# Side-chain swaps in a nanobody against RidA

The target is the actinomycete enamine deaminase RidA: MGVELVRGVKLSDVAEYAYASAVRGVVFTAGACPLDEEGRTVAVGDYVGQARQVMANLEVALRAAGSSLDGVAKTTVYVRSSEQADLVAVWKVVRAAFGGHDAPSTLLGVAALGYDDQLVEVEAVAVRH

The starting binder is a 120-residue nanobody: EVQLVESGGGLVQAGGSLRLSCAASGFTVSDKDMTWYRQAPGKEREWVAAIFKGDVKIYADSVKGRFTISRDNSKNTVYLQMNSLKPEDTAVYYCNVHLITEKGYVKEYWGQGTQVTVSS

The two are predicted to dock like this:
């Protein structure tokens, strides 16, 4: 069994990539971006608001792939900022979304992200249930 | 139907206090990320305070130490206690939630807002 690209995900259709893939029960998500169902960046200028949208979108992609936030083995969190306070604010949102599931994570400030006005992106590696 | 209804705004003198309420219906607040925003005239809407699963709370620097977010699950309501109010806190205050609908889409919901006016 090769790589399965997950389709039919209930997120915007502007993405030029699958929102998740799976191989041998391991799920890889695309970086979840702070887009609404029409593909527009929400909460412009608002790190916390974008992080909230990103985590909601990540959960949708994980569930479509047969996983959930509880199945996440690793996250990588990208924040467009050089200010540690912005990274911390985003981290609080991400950490809170996982509740008691404190999977390993990497938190990075970056110079730019791929969508217009994008401040936050989170990608995950997970296991299927 | 999902609804958020803010109340508790009003006119208050600087240094005073107000408690805002956000009553929710159509979902339970107990495990949701709920956020208070505000918008002053001529300014962009800005986040003020958020409460997350497990009652983890964060605050904007401008209100830290003066505002407290909380929730009462038995009343399905989120609160914003605002102390030591300043004229620059004058704004319409909104509460906000993201939910995954039964069809699986993420949808954002806003209340109508409640006006807070702080006079010197």
């Amino acid at each position: 069994m090769g790589v399965e690209l997950v389709r039919g995900v209930k997120l915007s259709d502007v993405a030029e990539y699958a929102y998740a893939s799976a191989v041998r029960g391991v799920v890889f998500t695309a970086g979840a971006c702070p887009l609404d169902e029409e593909g527009r960046t929400v909460a412009v200028g608002d790190y916390v608001g974008q992080a909230r949208q990103v985590m909601a979108n990540l959960e949708v992609a994980l569930r479509a792939a047969g996983s959930s936030l509880d199945g996440v083995a690793k996250t990588t969190v990208y924040v467009r900022s050089s200010e540690q306070a912005d990274l911390v604010a985003v981290w609080k949102v991400v950490r809170a979304a996982f509740g008691g599931h404190d999977a390993p994570s990497t938190l990075l400030g970056v110079a730019a992200l791929g969508y217009d006005d994008q401040l936050v992106e989170v990608e995950a590696v997970a296991v299927r249930h | 139907e999902v609804q958020l209804v803010e109340s508790g705004g009003g006119l208050v003198q600087a240094g005073g206090s107000l408690r805002l309420s956000c009553a929710a219906s159509g979902f339970t607040v107990s495990d949701k990320d709920m956020t208070w925003y505000r918008q002053a005239p001529g300014k962009e809407r800005e986040w003020v305070a958020a409460i997350f699963k497990g009652d983890v709370k964060i605050y904007a620097d401008s209100v830290k130490g003066r505002f407290t977010i909380s929730r009462d699950n038995s009343k399905n309501t989120v609160y914003l206690q605002m102390n030591s109010l300043k004229p620059e806190d004058t704004a319409v205050y909104y509460c906000n939630v993201h939910l995954i609908t039964e069809k699986g889409y993420v949808k954002e919901y806003w209340g109508q807002g409640t006006q807070v006016t702080v006079s010197s």

The site lies mostly on the target's helices. Target Arg52 is surrounded by hydrogen bonds from binder Thr35, Asn96, His98 and the backbone of Asp33. The binder's CDR2 loop rests against target Val48, Lys92, Val93 and Ala96, while CDR3 covers target Ala56 and Val60 and reaches Lys10.

Residues are numbered sequentially along each chain rather than by an antibody scheme, and every swap is made in the best design so far. None of these binders has been made or tested; both the structures and the binding effects are predictions.

## I58R

Problem: Would you keep the I58R mutant or drop it?

Solution: Drop it; predicted binding suffers badly. Binder Ile58, in CDR2, nestles against target Val48 and Lys92. With arginine there, the model finds no reliable placement for the nanobody. A long, positive side chain probably suits neither the hydrophobic valine nor the positive lysine.

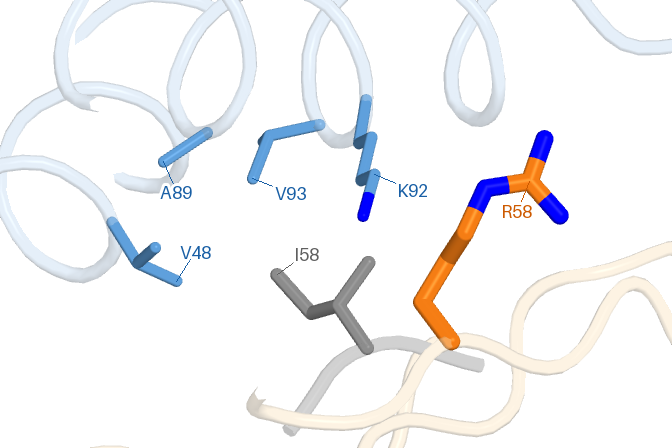
The I58R swap, with the old side chain in gray, the new one in orange, and target Val48, Ala89, Lys92 and Val93 in blue. Each close-up shows one of several predicted models, with close polar atoms joined by dashes; some don't hold up in repeat predictions, and the text doesn't count them.

## K103R

Problem: How does K103R look for binding?

Solution: Unremarkable, with predicted binding about the same. Either residue at this CDR3 position hydrogen-bonds to target Lys10 through its backbone, which may be why exchanging one positive side chain for another matters little. The binder retains Lys103.

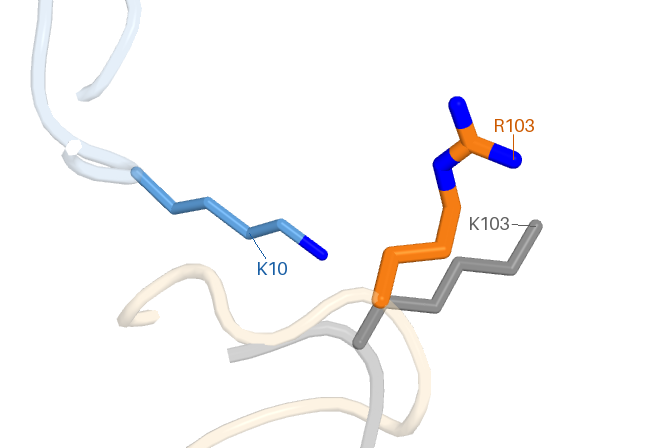
K103R beside target Lys10.

## F52M and V56I

Problem: You are deciding whether to order the F52M/V56I mutant. Should it bind better or worse than the best design so far?

Solution: Worse; predicted binding drops, and neither CDR2 swap is kept. Binder Met52 touches target Val93 and Ala96, as the phenylalanine does. Binder Ile56 rests on target Ala96 and Gly99, where valine only grazes Ala96. However, binder His98 loses its hydrogen bond to target Arg52. Flexible methionine may be a poor substitute for a rigid ring, but the two swaps' effects cannot be separated.

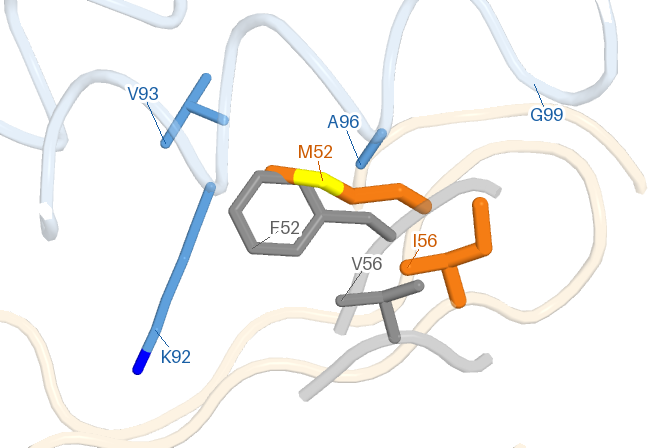
F52M and V56I with target Lys92, Val93, Ala96 and Gly99.

## I58W

Problem: True or false: I58W would cost the nanobody some of its binding.

Solution: True; the predicted loss is large, so binder Ile58 stays. Isoleucine fits against target Val48 and Lys92, whereas tryptophan leaves the model unsure how the proteins meet. Hydrophobicity alone seems insufficient, and the double ring is probably too bulky.

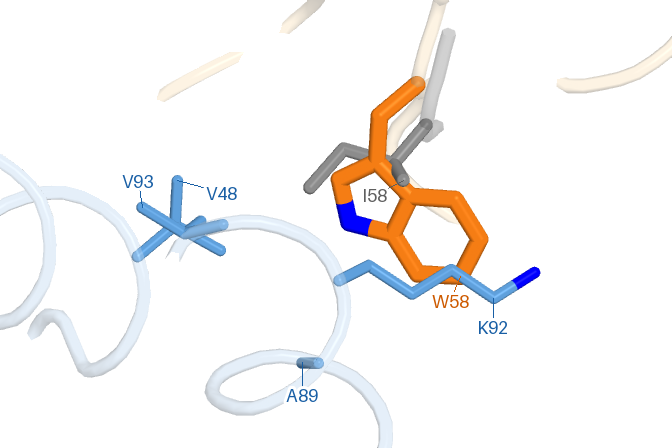
I58W with target Val48, Ala89, Lys92 and Val93.

## Y105R

Problem: In the model, does Y105R tighten or loosen the complex?

Solution: It tightens the modelled complex and is carried forward. Binder Tyr105, in CDR3, lies against target Lys10. Arginine preserves that contact and adds a salt bridge to target Glu37. Pairing with this acidic loop residue apparently outweighs any repulsion from the lysine.

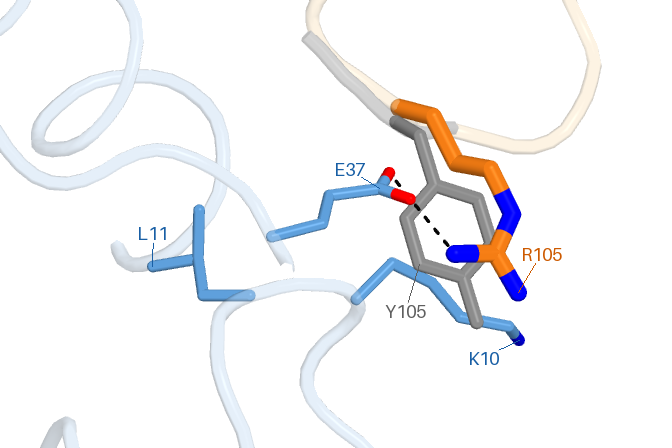
Y105R with target Lys10, Leu11 and Glu37.

## K53R

Problem: Would you keep the K53R mutant or drop it?

Solution: Keep it; predicted binding improves. Binder Lys53, in CDR2, only brushes target Ala96 and Gly99. Arginine forms a salt bridge with target Asp70, hydrogen-bonds to the backbone of target Ala97 and Phe98, and leans on Phe98. Since the charge is unchanged, the gain probably comes from the broad guanidinium group, which can donate hydrogen bonds to several partners at once.

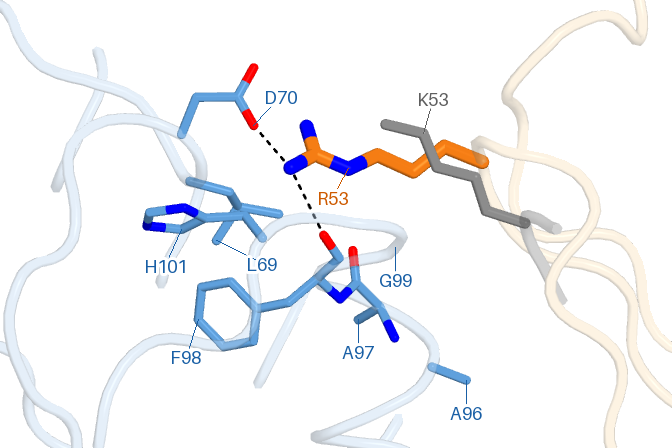
K53R with target Asp70, Ala96, Ala97, Phe98 and Gly99.

## G104L

Problem: How does G104L look for binding?

Solution: Promising: computed binding improves, and the swap joins Y105R and K53R. Binder Gly104, in CDR3, has no side chain and scarcely meets target Lys10 and Val60. Leucine settles against target Arg63 and Ala64, although binder Ile100 gives up its own contact with that arginine. Covering the alanine and the arginine's nonpolar stem plausibly explains the gain.

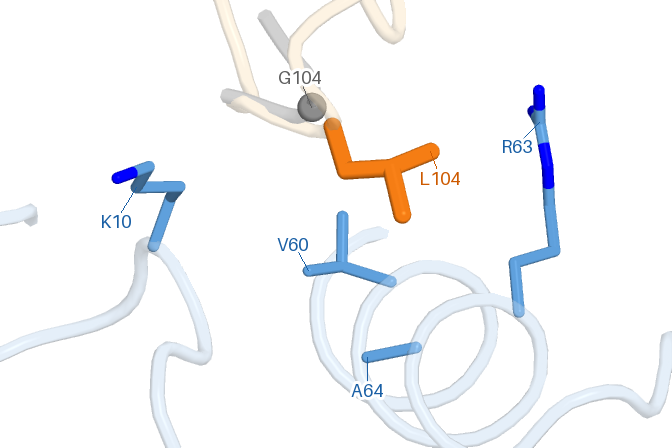
G104L with target Lys10, Val60, Arg63 and Ala64.

## V56W

Problem: Before ordering the V56W mutant, would you expect it to bind better or worse than the best design so far?

Solution: Much worse; predicted binding falls sharply, so binder Val56 stays. Valine rests on target Ala96. Tryptophan also reaches target Arg95 and Gly99, hydrogen-bonding to the glycine's backbone. But target Arg52 loses a salt bridge from binder Asp33 and a hydrogen bond from binder Tyr37, both present in the best design so far, and binder Arg53 no longer leans on target Phe98. The large ring may gain its local contacts by nudging the nanobody away from more valuable ones.

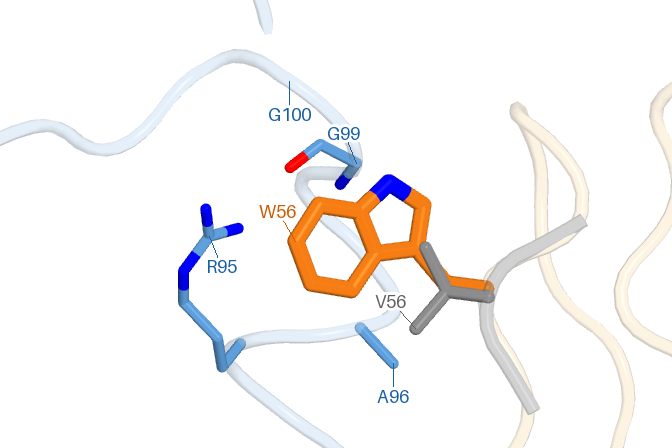
V56W with target Arg95, Ala96, Gly99 and Gly100.

## T35D

Problem: True or false: T35D would cost the nanobody some of its binding.

Solution: True; predicted binding is far weaker, and the swap is discarded. Binder Thr35, in CDR1, touches and hydrogen-bonds to target Arg52. Aspartate makes a salt bridge there instead, and binder Phe52 gains contact with the same arginine, but binder Tyr37 loses its hydrogen bond to it. Binder Arg53 also trades its salt bridge with target Asp70 for one with Glu59 and stops resting on target Phe98. The new charge pairs probably cannot repay this rearrangement and the cost of stripping water from a carboxylate.

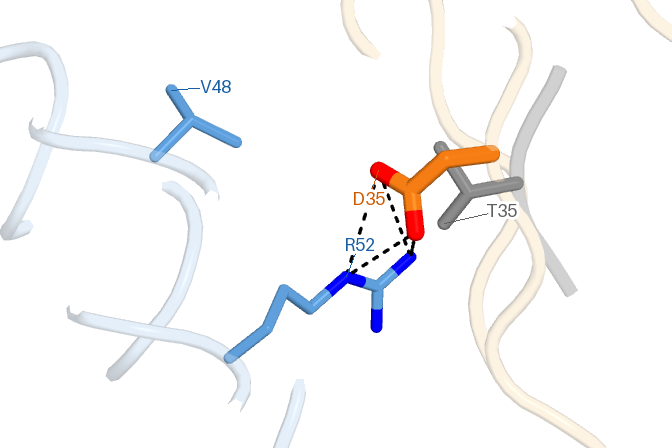
T35D with target Val48 and Arg52.

## N96Y

Problem: In the model, does N96Y tighten or loosen the complex?

Solution: It loosens the modelled complex and is not kept. Binder Asn96, at the base of CDR3, hydrogen-bonds to target Arg52. Tyrosine merely presses against that arginine, which also loses its salt bridge with binder Asp33. The ring may crowd this polar cluster.

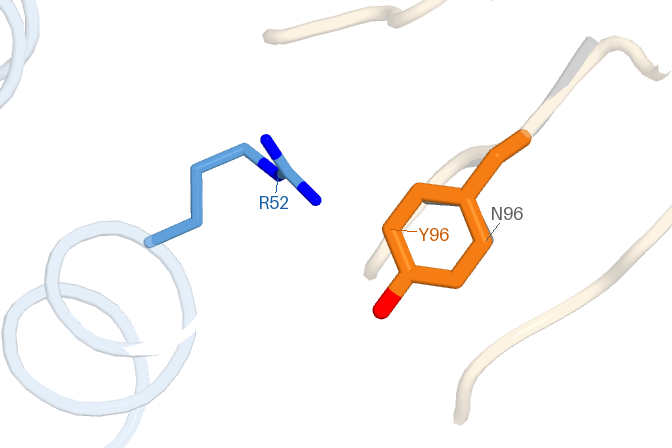
N96Y beside target Arg52.

## N96T and K107R

Problem: Would you keep the N96T/K107R mutant or drop it?

Solution: Keep it; predicted binding improves, and both CDR3 swaps go forward. Binder Lys107 has no consistent partner, whereas Arg107 forms a salt bridge with target Glu37. Binder Thr96 only grazes target Arg52, which loses both the asparagine's hydrogen bond and its salt bridge with binder Asp33. Elsewhere, binder Phe52, Ile58 and His98 gain contact with target Ala97, Val93 and Ala56, respectively. The added salt bridge and packing may outweigh the losses, but neither swap can be credited alone.

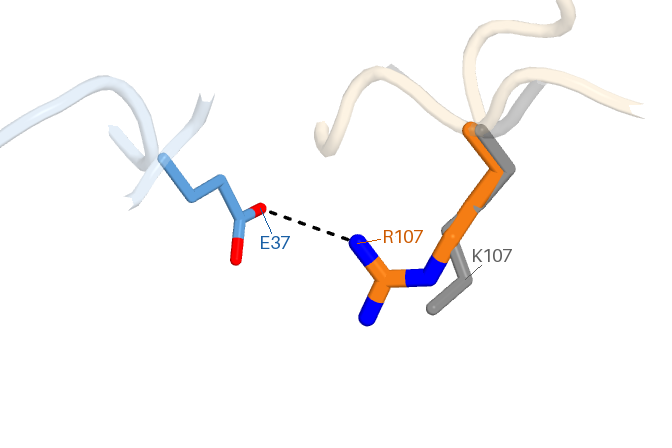
K107R beside target Glu37.

## F52E and R53M

Problem: How do F52E and R53M together look for binding?

Solution: Very poor; predicted binding deteriorates severely, and both are dropped. Binder Phe52 covers target Val93, Ala96 and Ala97, while binder Arg53 engages target Asp70 and the backbone of Ala97 and Phe98. The mutant yields no dependable arrangement of the complex. Glutamate brings charge to a nonpolar patch and methionine lacks arginine's hydrogen-bond donors, so either or both could be responsible.

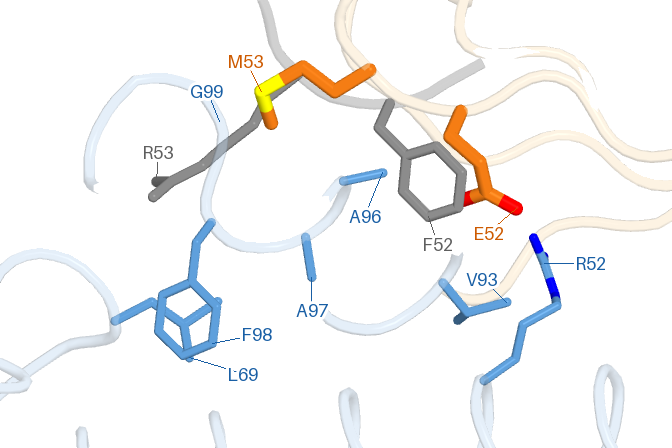
F52E and R53M with target Val93, Ala96, Ala97 and Phe98.

## L104Y

Problem: You are considering an order for the L104Y mutant. Should it bind better or worse than the best design so far?

Solution: Worse; predicted binding drops, so binder Leu104 stays. Tyrosine preserves the packing against target Arg63 and Ala64 and adds a backbone-to-backbone hydrogen bond with target Lys10. Binder Ile100 and Arg105 gain packing against target Arg63 and Glu37, respectively, while binder Ile58 parts from target Lys92. These contacts do not clearly explain the decline.

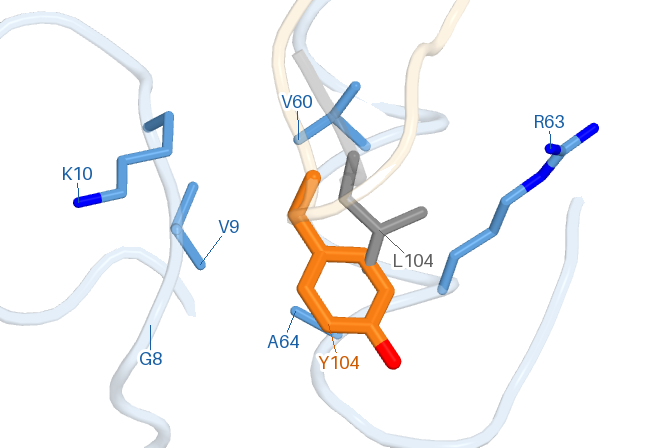
L104Y with target Lys10, Val60, Arg63 and Ala64.

## I58Y

Problem: True or false: I58Y would cost the nanobody some of its binding.

Solution: True; the computed loss is large, and the swap is rejected. Binder Ile58 now sits against target Lys92 and Val93, and tyrosine retains only the lysine contact. Binder Phe52 also comes away from target Ala97, and binder Val56 from target Ala96. As with arginine and tryptophan here, the likely problem is a side chain too large for the space.

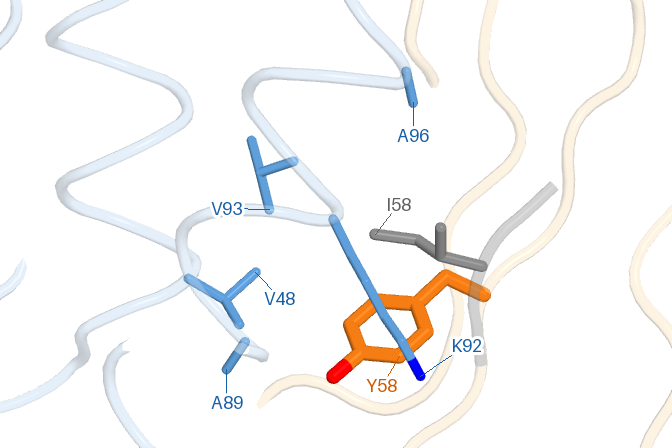
I58Y with target Val48, Ala89, Lys92, Val93 and Ala96.

## T96D

Problem: In the model, does T96D tighten or loosen the complex?

Solution: It greatly loosens the modelled complex and is left behind. Binder Thr96 lightly brushes target Arg52. Aspartate might seem a natural partner for that arginine, yet no convincing binding geometry emerges. A carboxylate may be too costly to bury here unless it is well aligned with the positive charge.

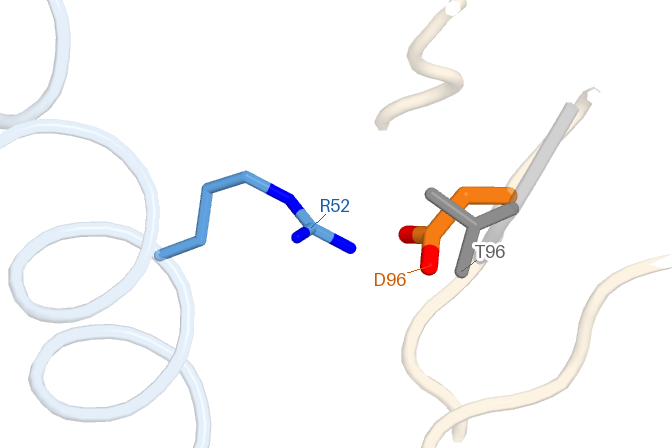
T96D overlaid on the earlier design's pose, beside target Arg52.

## T96E

Problem: Would you keep the T96E mutant or drop it?

Solution: Drop it; predicted binding suffers heavily. Glutamate has more reach than binder Thr96, which just skims target Arg52, but the model again cannot place the nanobody with confidence. Since both acids fare so poorly, charge is a likelier cause than length.

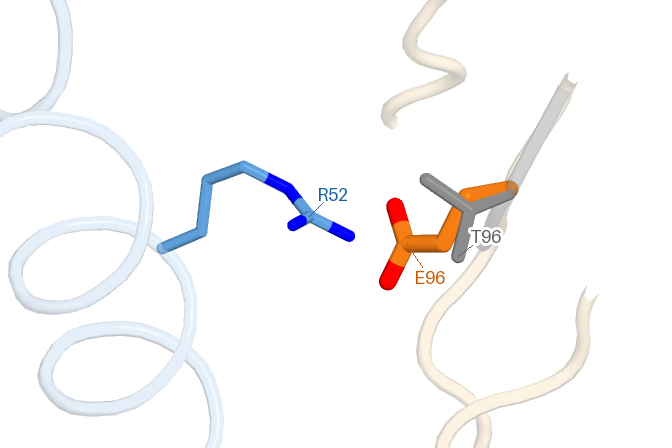
T96E overlaid on the earlier design's pose, beside target Arg52.

## F52I and R53Y

Problem: How do F52I and R53Y together look for binding?

Solution: Very poor; expected binding falls steeply, and neither is kept. The model settles on no trustworthy complex. Isoleucine is hydrophobic but may not cover target Val93, Ala96 and Ala97 as binder Phe52 does, and tyrosine cannot reproduce the salt bridge from binder Arg53 to target Asp70. Each swap's share of the loss is unknown.

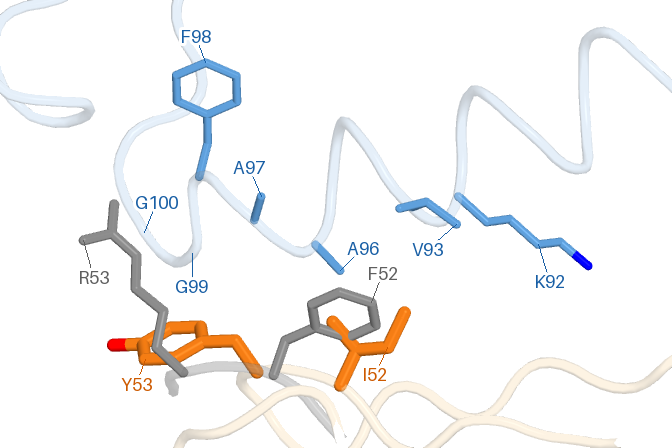
F52I and R53Y with target Val93, Ala96, Ala97 and Phe98.

## The best design overall

The best design combines K53R, N96T, G104L, Y105R and K107R. It is predicted to bind far better than the starting nanobody, and its interface is modelled with confidence.

Its sequence is: EVQLVESGGGLVQAGGSLRLSCAASGFTVSDKDMTWYRQAPGKEREWVAAIFRGDVKIYADSVKGRFTISRDNSKNTVYLQMNSLKPEDTAVYYCTVHLITEKLRVREYWGQGTQVTVSS

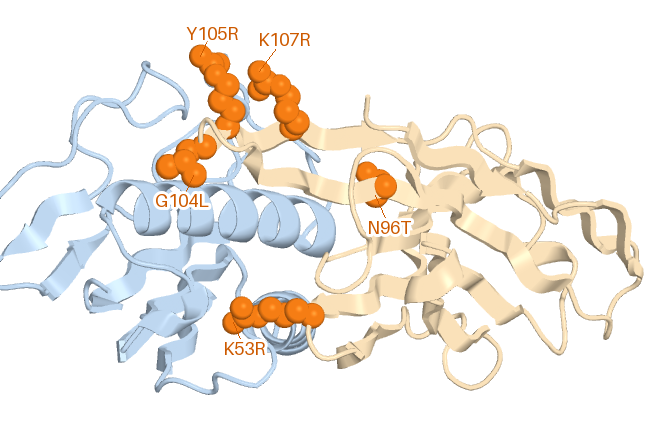
The final complex, with the target in pale blue, the binder in pale orange, and the side chains that differ from the start as orange spheres.

## What this target wants from a binder

The predictions favor arginines within reach of the target's acidic residues: binder Arg53 for target Asp70 and the nearby backbone, and binder Arg105 for target Glu37. Binder Arg107 pairs with the same glutamate, though it is assessed only alongside N96T.

They also favor hydrophobic side chains sized to the helical surface. Binder Phe52 covers target Val93, Ala96 and Ala97, binder Ile58 fits against target Lys92 and Val93, and binder Leu104 rests on target Arg63 and Ala64. Around target Arg52, the preferred arrangement uses uncharged polar groups, with hydrogen bonds from binder Thr35 and His98 and a small, neutral residue at binder position 96.

The predictions argue against acids at binder positions 35 and 96, despite the neighboring target arginine, and against large side chains at 56, 58 and 96. Tyrosine fares worse than leucine at 104, and every paired swap that removes binder Phe52 is predicted to weaken binding. Judge each new contact together with what it changes across the rest of the interface.